# Side-chain substitutions in a minibinder against the hydrolase TatD

The surface that the binder covered on TatD, a hydrolase from the Terrabacteria group, was built largely of loops and stretches of helix. It mixed aromatic and aliphatic side chains with charged ones, many of them arginines. The binder, a 64-residue miniprotein, met this surface with three helices.

Target sequence: MLTDTHCHLHLRQFDLDRDEVMARAEANGVTKIIEVGIDLESDKEAIVLATRHLQLYAAVGIHPHEAGKATQETWAELRSLASQPDVVAIGETGLDYYRRRSPREKQKEALRRQLTLARELKKPVILHDREAHDDLLAMLEEHGEGLAGVFHCFSGDLAMAEKCLEMGFYISIAGPVTYKSAHRLRELAHTLPLERLLLETDSPFLSPYGGRNEPANVRAVAQKIAEVRGIPWEEVARTTTKNAALLFGL

Starting binder sequence: DDDEADAVYREAVEQYQEYLEAVLDDGDLSDPRIRANQERQAGRSREEIEAEFREDLELFLMLM

This is the structural model for those sequences.
Amino acid sequence: MLTDTHCHLHLRQFDLDRDEVMARAEANGVTKIIEVGIDLESDKEAIVLATRHLQLYAAVGIHPHEAGKATQETWAELRSLASQPDVVAIGETGLDYYRRRSPREKQKEALRRQLTLARELKKPVILHDREAHDDLLAMLEEHGEGLAGVFHCFSGDLAMAEKCLEMGFYISIAGPVTYKSAHRLRELAHTLPLERLLLETDSPFLSPYGGRNEPANVRAVAQKIAEVRGIPWEEVARTTTKNAALLFGL
Amino acid sequence: DDDEADAVYREAVEQYQEYLEAVLDDGDLSDPRIRANQERQAGRSREEIEAEFREDLELFLMLM
Repeated sequence: MLTDTHCHLHLRQFDLDRDEVMARAEANGVTKIIEVGIDLESDKEAIVLATRHLQLYAAVGIHPHEAGKATQETWAELRSLASQPDVVAIGETGLDYYRRRSPREKQKEALRRQLTLARELKKPVILHDREAHDDLLAMLEEHGEGLAGVFHCFSGDLAMAEKCLEMGFYISIAGPVTYKSAHRLRELAHTLPLERLLLETDSPFLSPYGGRNEPANVRAVAQKIAEVRGIPWEEVARTTTKNAALLFGL
Repeated sequence: DDDEADAVYREAVEQYQEYLEAVLDDGDLSDPRIRANQERQAGRSREEIEAEFREDLELFLMLM
């Protein structure tokens, strides 16, 4: 059994065949999927999808690129959505200094608010980090005590990964582990304790095969990790699914 | 300076752009992902489709 811990199935890329996508995921052993919102509207859509599909669980949050749009009403509404029992995590939240769609100070404020909310609700966080490693780690040291969470689609080096694990966080491996250029990511997949790894697709993005990604393709991620480690892929699937169950209370 | 992260991003973007080109140029219709997208695009101008794909690519770059 496989768990895809990060996808965006509510996006319009899936409007015509979302049910077939879900059926293919089940047929490939993907029995649990975390559907992740990025703003209030997508958060509501993620919750709706989670109520319609037994394999889907929702996470709600404000992505760092949406931080500049946030108002006092944003935070009140996010708290209301996040308090629902169907919501298993606060996310996607974090920092993105590569694209800088929102000012860094707005991103940090949004992250701080969501870390505080996660602590109050006793729910894990799903973290986005793009070229913001030092600031994100500093924010977690200051505001993240007692939190559990995952660095989604991890892009750091071994030293950063080890620090994340010491803080009690998981590392999520996505489709890029299959890419020709991803030598460091495969080294991490080989070296890090399997009990601290999660799998994801980030659907519709980051396909191991090109084209539109989908949760069924998380099997390719598990298989690549297994190849790199020299172990059966079923062991990777079992352990990472257990890890996701522990983190998200599934 | 993270050359591997940049290379991985370029590889992901290239794969996604190849997909968009296949959809625009009547790519392999045996691929259900291409067929589903072309059904969604039926009756729309090429300009409308390209504008939507620019939005999809921007969202990809944002969420990656």

Nothing was measured at the bench: all structures and effects on binding were a model's predictions. Each mutant was made from, and compared with, the best design up to that point, called the baseline.

## 1. Asp56 to Pro

Following the substitution of Asp56 to Pro, the complex was predicted to be less stable. In the binder's third helix, the aspartate had formed a salt bridge with target Arg12. Proline kept a contact with target Gln13 but lost the bridge, and binder Leu59 and Leu61 lost packing too. The missing charge probably mattered, perhaps compounded by proline's tendency to distort helices.

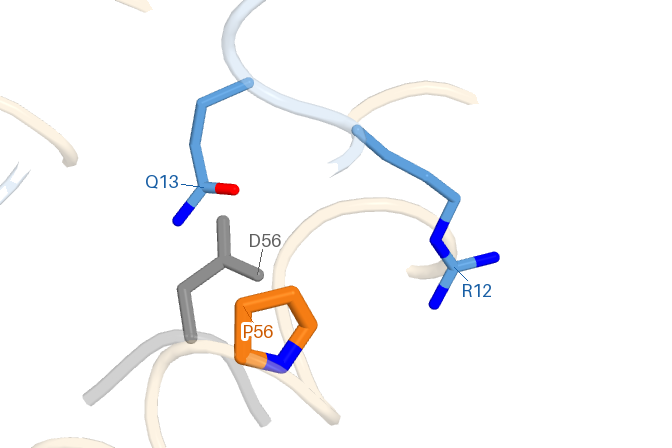
Asp56 to Pro, with the old side chain in gray, the new one in orange, and target Arg12 and Gln13 in blue. Throughout, dashed lines are the polar contacts of just the one model drawn; the text counts only contacts that most of the models share.

## 2. Glu39 to Ile

The sequence containing Glu39 to Ile bound with about the same predicted tightness. This second-helix position only grazed target Leu16 with either side chain, so the added hydrophobicity apparently found little to cover.

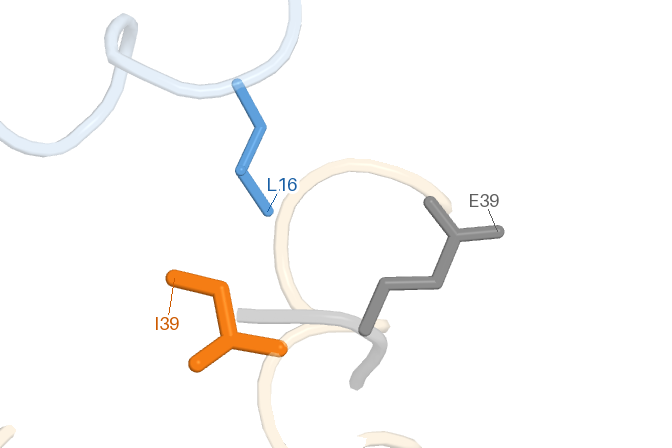
Glu39 to Ile beside target Leu16.

## 3. Leu63 to Gly

Leu63 to Gly gave what was predicted to be a poorer binder than the baseline. At the end of the third helix, leucine had rested against target Ile38, His63 and Phe205. The mutant could not be placed reliably on the target, so its contacts were unknown, but the loss of a hydrophobic anchor was a plausible cause.

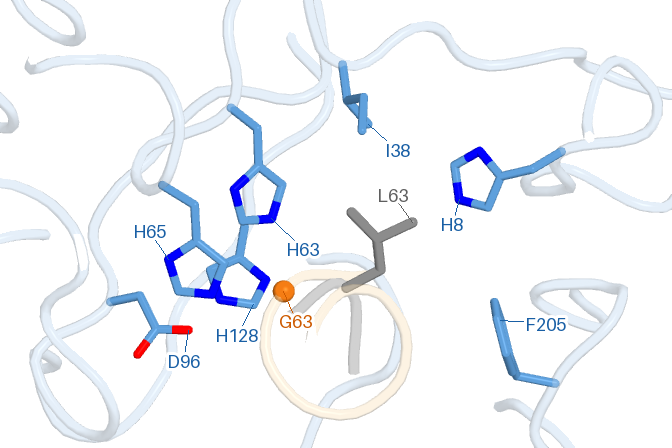
Leu63 to Gly among target residues including Ile38, His63 and Phe205.

## 4. Tyr9 to Met

After Tyr9 was changed to Met, the modelled complex was about equally stable. Both side chains reached from the first helix to lie against target Arg130, suggesting that this contact did not require a ring. The baseline kept its tyrosine.

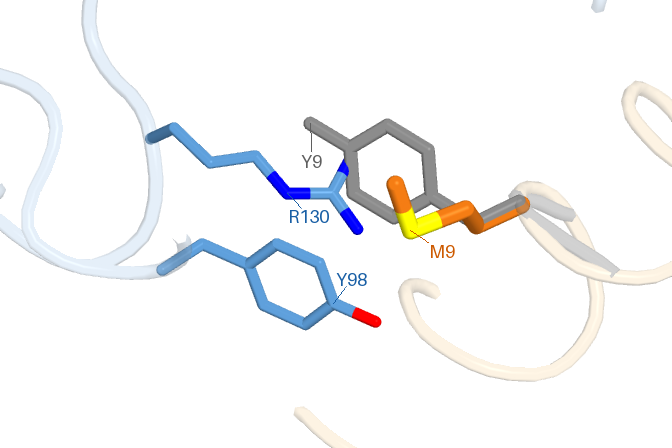
Tyr9 to Met with target Tyr98 and Arg130.

## 5. Ala36 to Val

The mutant carrying Ala36 to Val was expected to bind about as tightly as the baseline. In the second helix, valine turned a marginal contact with target Asp17 into packing, but a nonpolar group presumably gained little beside a carboxylate.

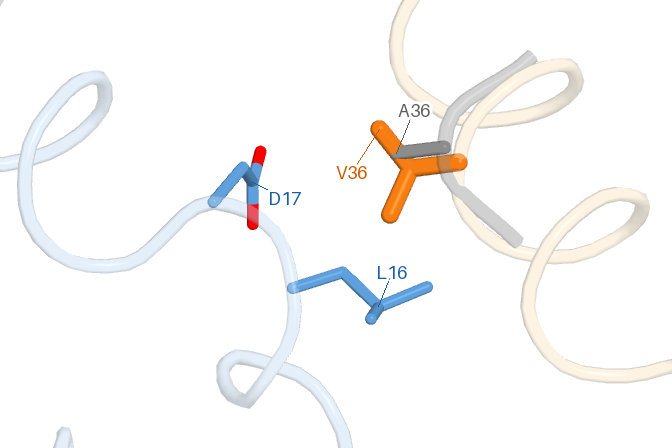
Ala36 to Val near target Leu16 and Asp17.

## 6. Glu39 to Thr

Glu39 to Thr left the binder on par with the baseline in the prediction. Threonine, like glutamate and isoleucine, merely brushed target Leu16. Charged, nonpolar and small polar residues thus seemed interchangeable here.

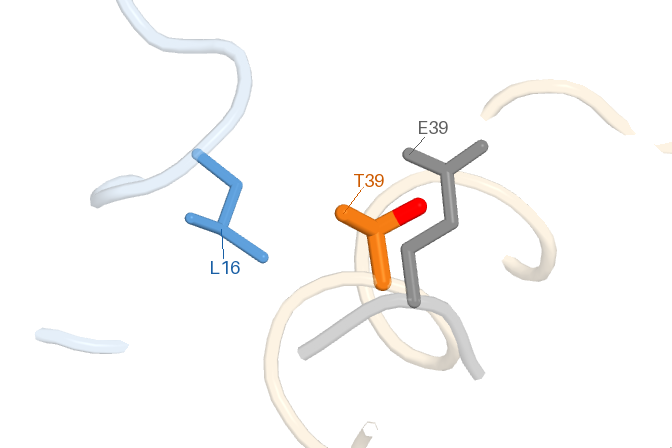
Glu39 to Thr beside target Leu16.

## 7. Met62 to Asn

Following Met62 to Asn, the computed stability of the complex was essentially unchanged. This third-helix residue retained its packing and backbone hydrogen bond with target His65. Asparagine added hydrogen bonds to target Arg99 and Arg101, and binder Glu58 gained a salt bridge to that same Arg99. The new polar contacts may only have repaid the cost of displacing water.

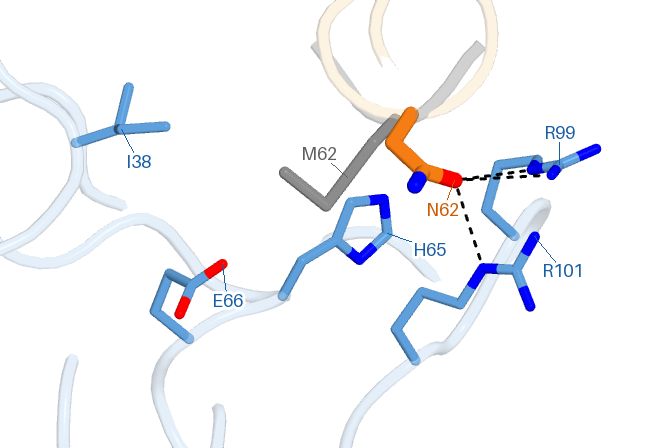
Met62 to Asn with target His65, Arg99 and Arg101.

## 8. Glu55 to Gln

The sequence containing Glu55 to Gln was predicted to hold the target about as tightly as before. A salt bridge from the third helix to target Arg12 dwindled to a glancing contact. Binder Glu52 and Asp56 also paired with that arginine, which may have made this bridge dispensable.

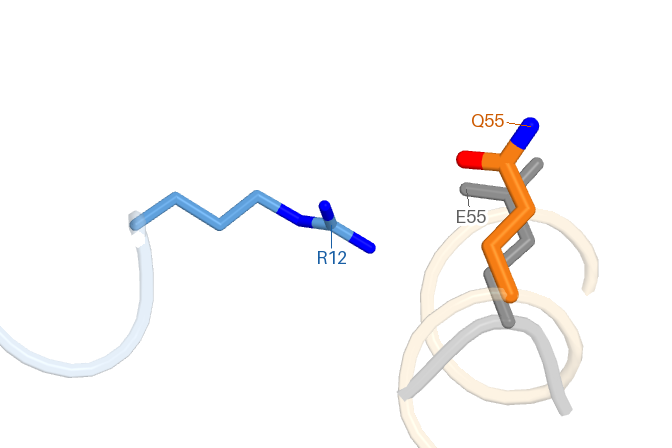
Glu55 to Gln beside target Arg12.

## 9. Phe60 to Leu

Phe60 to Leu yielded a better predicted binder and became the new baseline. From the third helix, phenylalanine had lain against target Phe205 and Leu206, whereas leucine touched only Phe205.

Elsewhere, binder Tyr16 gained packing with target Phe205, binder Val8 a backbone hydrogen bond to target Ser181, and binder Glu58 a salt bridge to target Arg99. Binder Met62 lost its hydrogen bond to target His65. The smaller side chain may have let the whole binder settle more favorably.

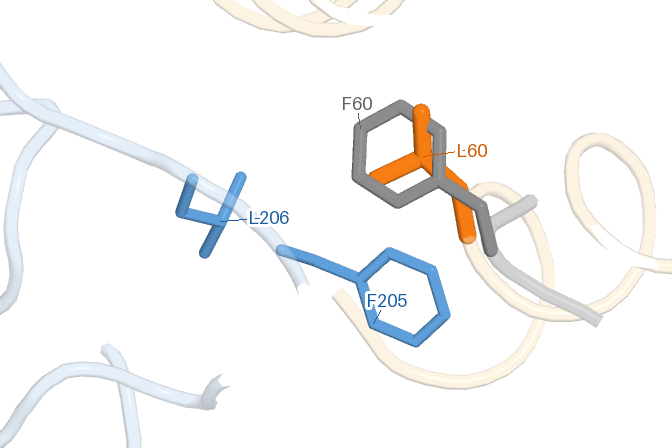
Phe60 to Leu with target Phe205 and Leu206.

## 10. Asp2 to Trp

With Asp2 changed to Trp, the complex was computed to be less stable than the Leu60 baseline. At the start of the first helix, a salt bridge to target Arg184 gave way to packing against target Glu131, and binder Tyr16 and Leu63 each lost a contact. A bulky ring beside an acid was probably a poor exchange for a charge pair.

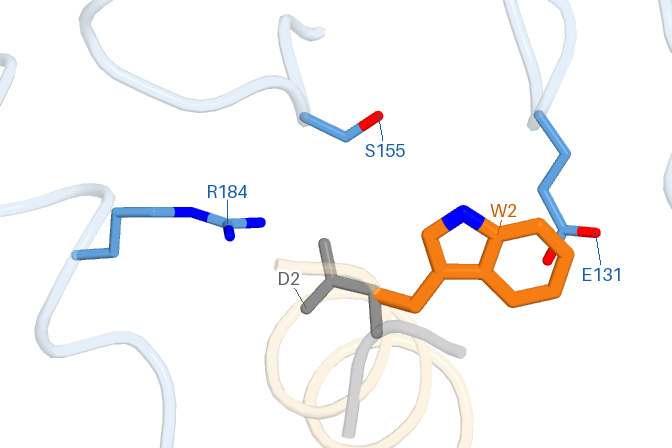
Asp2 to Trp with target Glu131, Ser155 and Arg184.

## 11. Asp56 to Gln

The sequence containing Asp56 to Gln bound more loosely in the model. In this baseline, aspartate made a salt bridge to target Arg12 and a hydrogen bond to target Gln13. Glutamine made neither, scarcely reaching target Gln13 and Phe205, and binder Val8 and Arg33 also lost contacts. Since glutamine suits helices, the loss of aspartate's interactions was the simplest explanation covering both this mutant and the proline.

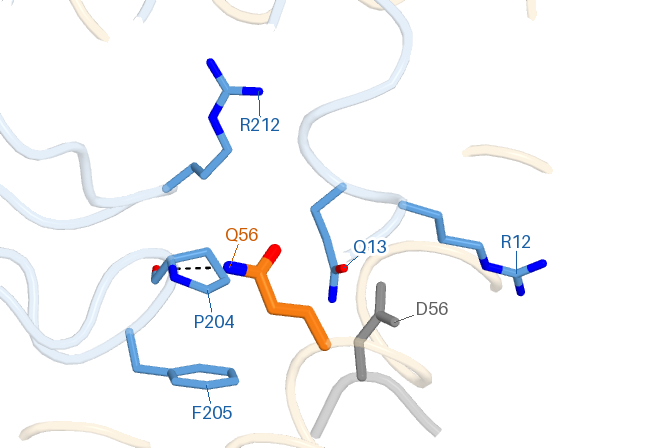
Asp56 to Gln with target Arg12, Gln13 and Phe205.

## 12. Asp1 to Ser

Asp1 to Ser produced a binder expected to match the baseline. The terminal aspartate had only skimmed target Glu131, while serine formed a backbone hydrogen bond to target Arg184. A bond at a presumably mobile chain end appeared to be worth little.

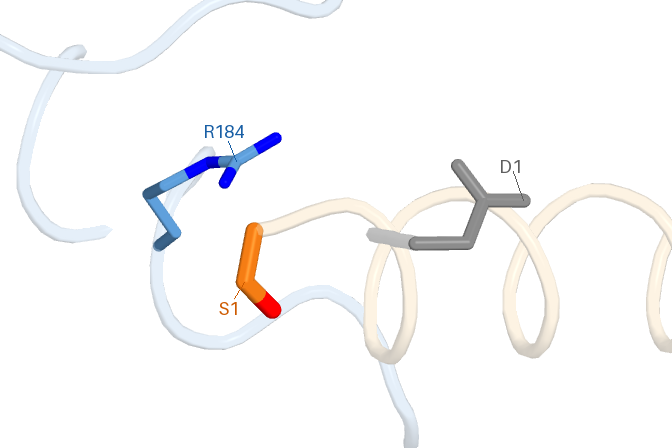
Asp1 to Ser near target Arg184, with the old binder superimposed on the new pose.

## 13. Glu52 to Gln

Following Glu52 to Gln, the complex lost predicted stability. From the third helix, glutamate had engaged target Arg12 through a salt bridge, packing and a backbone hydrogen bond, but glutamine hardly touched it. Binder Arg40 also came near the like charges of target Arg24 and Arg212. As glutamate and glutamine are similar in size, the result pointed to charge.

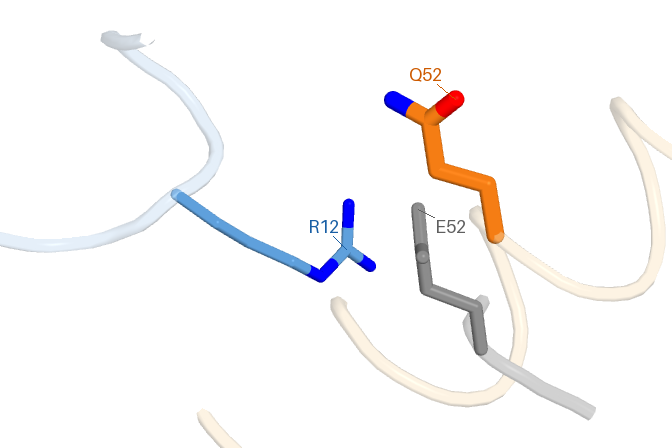
Glu52 to Gln beside target Arg12.

## 14. Tyr9 to Met

The sequence containing Tyr9 to Met, now alongside Leu60, was predicted to bind more tightly and became the baseline. Methionine left tyrosine's partner, target Arg130, for target Tyr98. Binder Met62 gained packing with target Arg101, while binder Leu63 parted from target Phe205.

Methionine pairs well with aromatic rings, which may explain the gain. In the fourth mutant it had stayed on the arginine to no benefit, so its value appeared to depend on the residue at binder position 60.

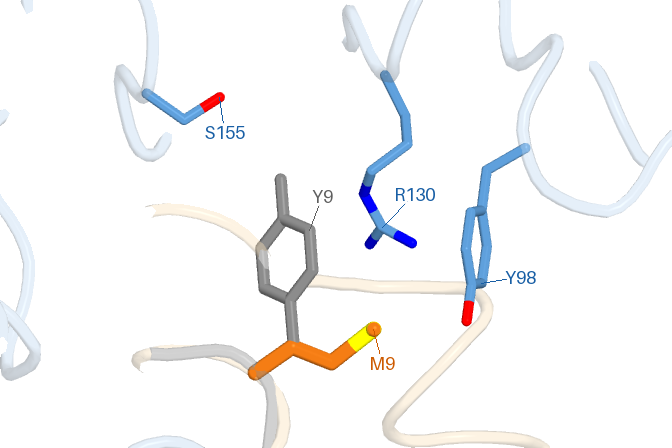
Tyr9 to Met with target Tyr98, Arg130 and Ser155.

## 15. Arg33 to Ser

Arg33 to Ser made a better binder by prediction, and it too was carried forward. In the second helix, arginine had hydrogen-bonded to the backbone of target Gly210 and Arg212. Serine gave up those bonds but still lay against Arg212, and binder Glu39 gained packing with target Leu16. The contacts did not clearly explain the improvement, though removing a positive charge beside a target arginine may have helped.

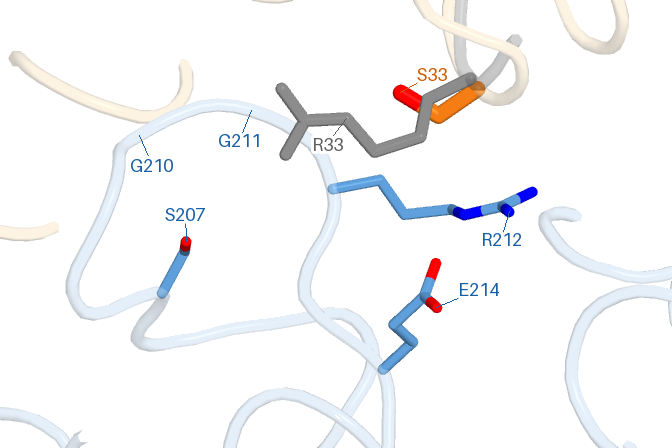
Arg33 to Ser with target Gly210, Gly211 and Arg212.

## 16. Arg40 to Trp

After Arg40 was changed to Trp, the modelled complex was less stable. This second-helix arginine had packed against target Leu16 and, despite their like charges, target Arg12. Tryptophan kept only the Leu16 contact, and binder Glu39 lost its packing there. Lost packing or added bulk seemingly outweighed any relief of repulsion.

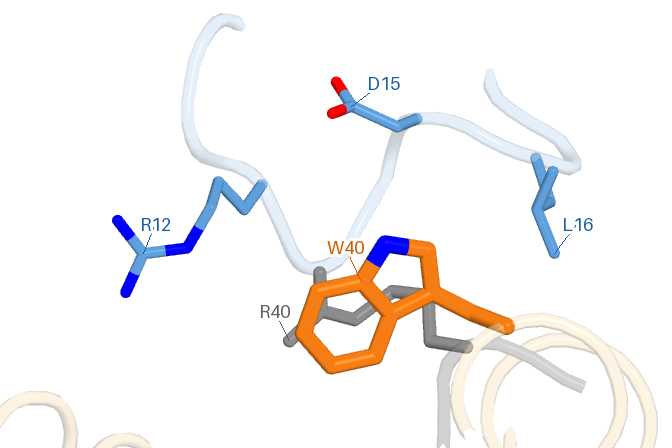
Arg40 to Trp with target Arg12, Asp15 and Leu16.

## The final design and the preferences of the site

The best design combined Tyr9 to Met, Arg33 to Ser and Phe60 to Leu. It was predicted to bind far better than the starting sequence, with a confidently modelled interface.

Final binder sequence: DDDEADAVMREAVEQYQEYLEAVLDDGDLSDPSIRANQERQAGRSREEIEAEFREDLELLLMLM

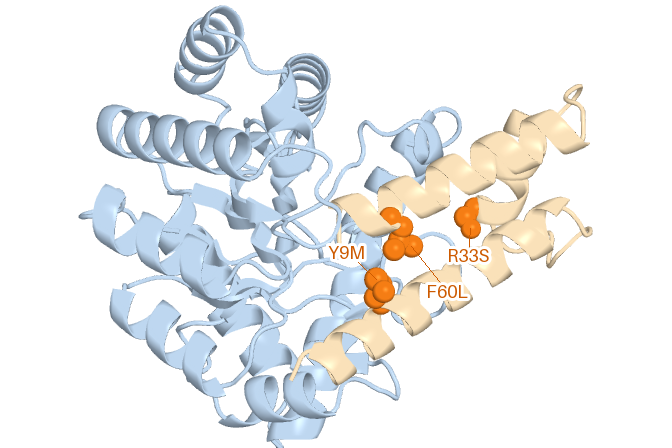
The final complex, with the target in pale blue, the binder in pale orange and the substituted side chains as orange spheres.

The predictions favored acidic residues at binder positions 52 and 56, facing target Arg12, while the charge at 55 was dispensable. They also preferred Asp to Trp at position 2, although its salt bridge was absent from the final model.

For packing, they favored moderately sized hydrophobic side chains: binder Leu60 on target Phe205, binder Leu63 beside target Ile38 and, with Leu60 present, binder Met9 on target Tyr98. Binder Glu4, Val8 and Glu11 covered the target segment from Tyr179 to Leu185, but were never varied. In the second helix, serine was preferred to arginine at 33, and positions 36 and 39 tolerated the substitutions tried.

The changes to avoid, by these predictions, were removing the charge at 52 or 56, stripping the side chain from 63, and placing tryptophan at 2 or 40. Extra hydrogen bonds alone were no guide to predicted affinity.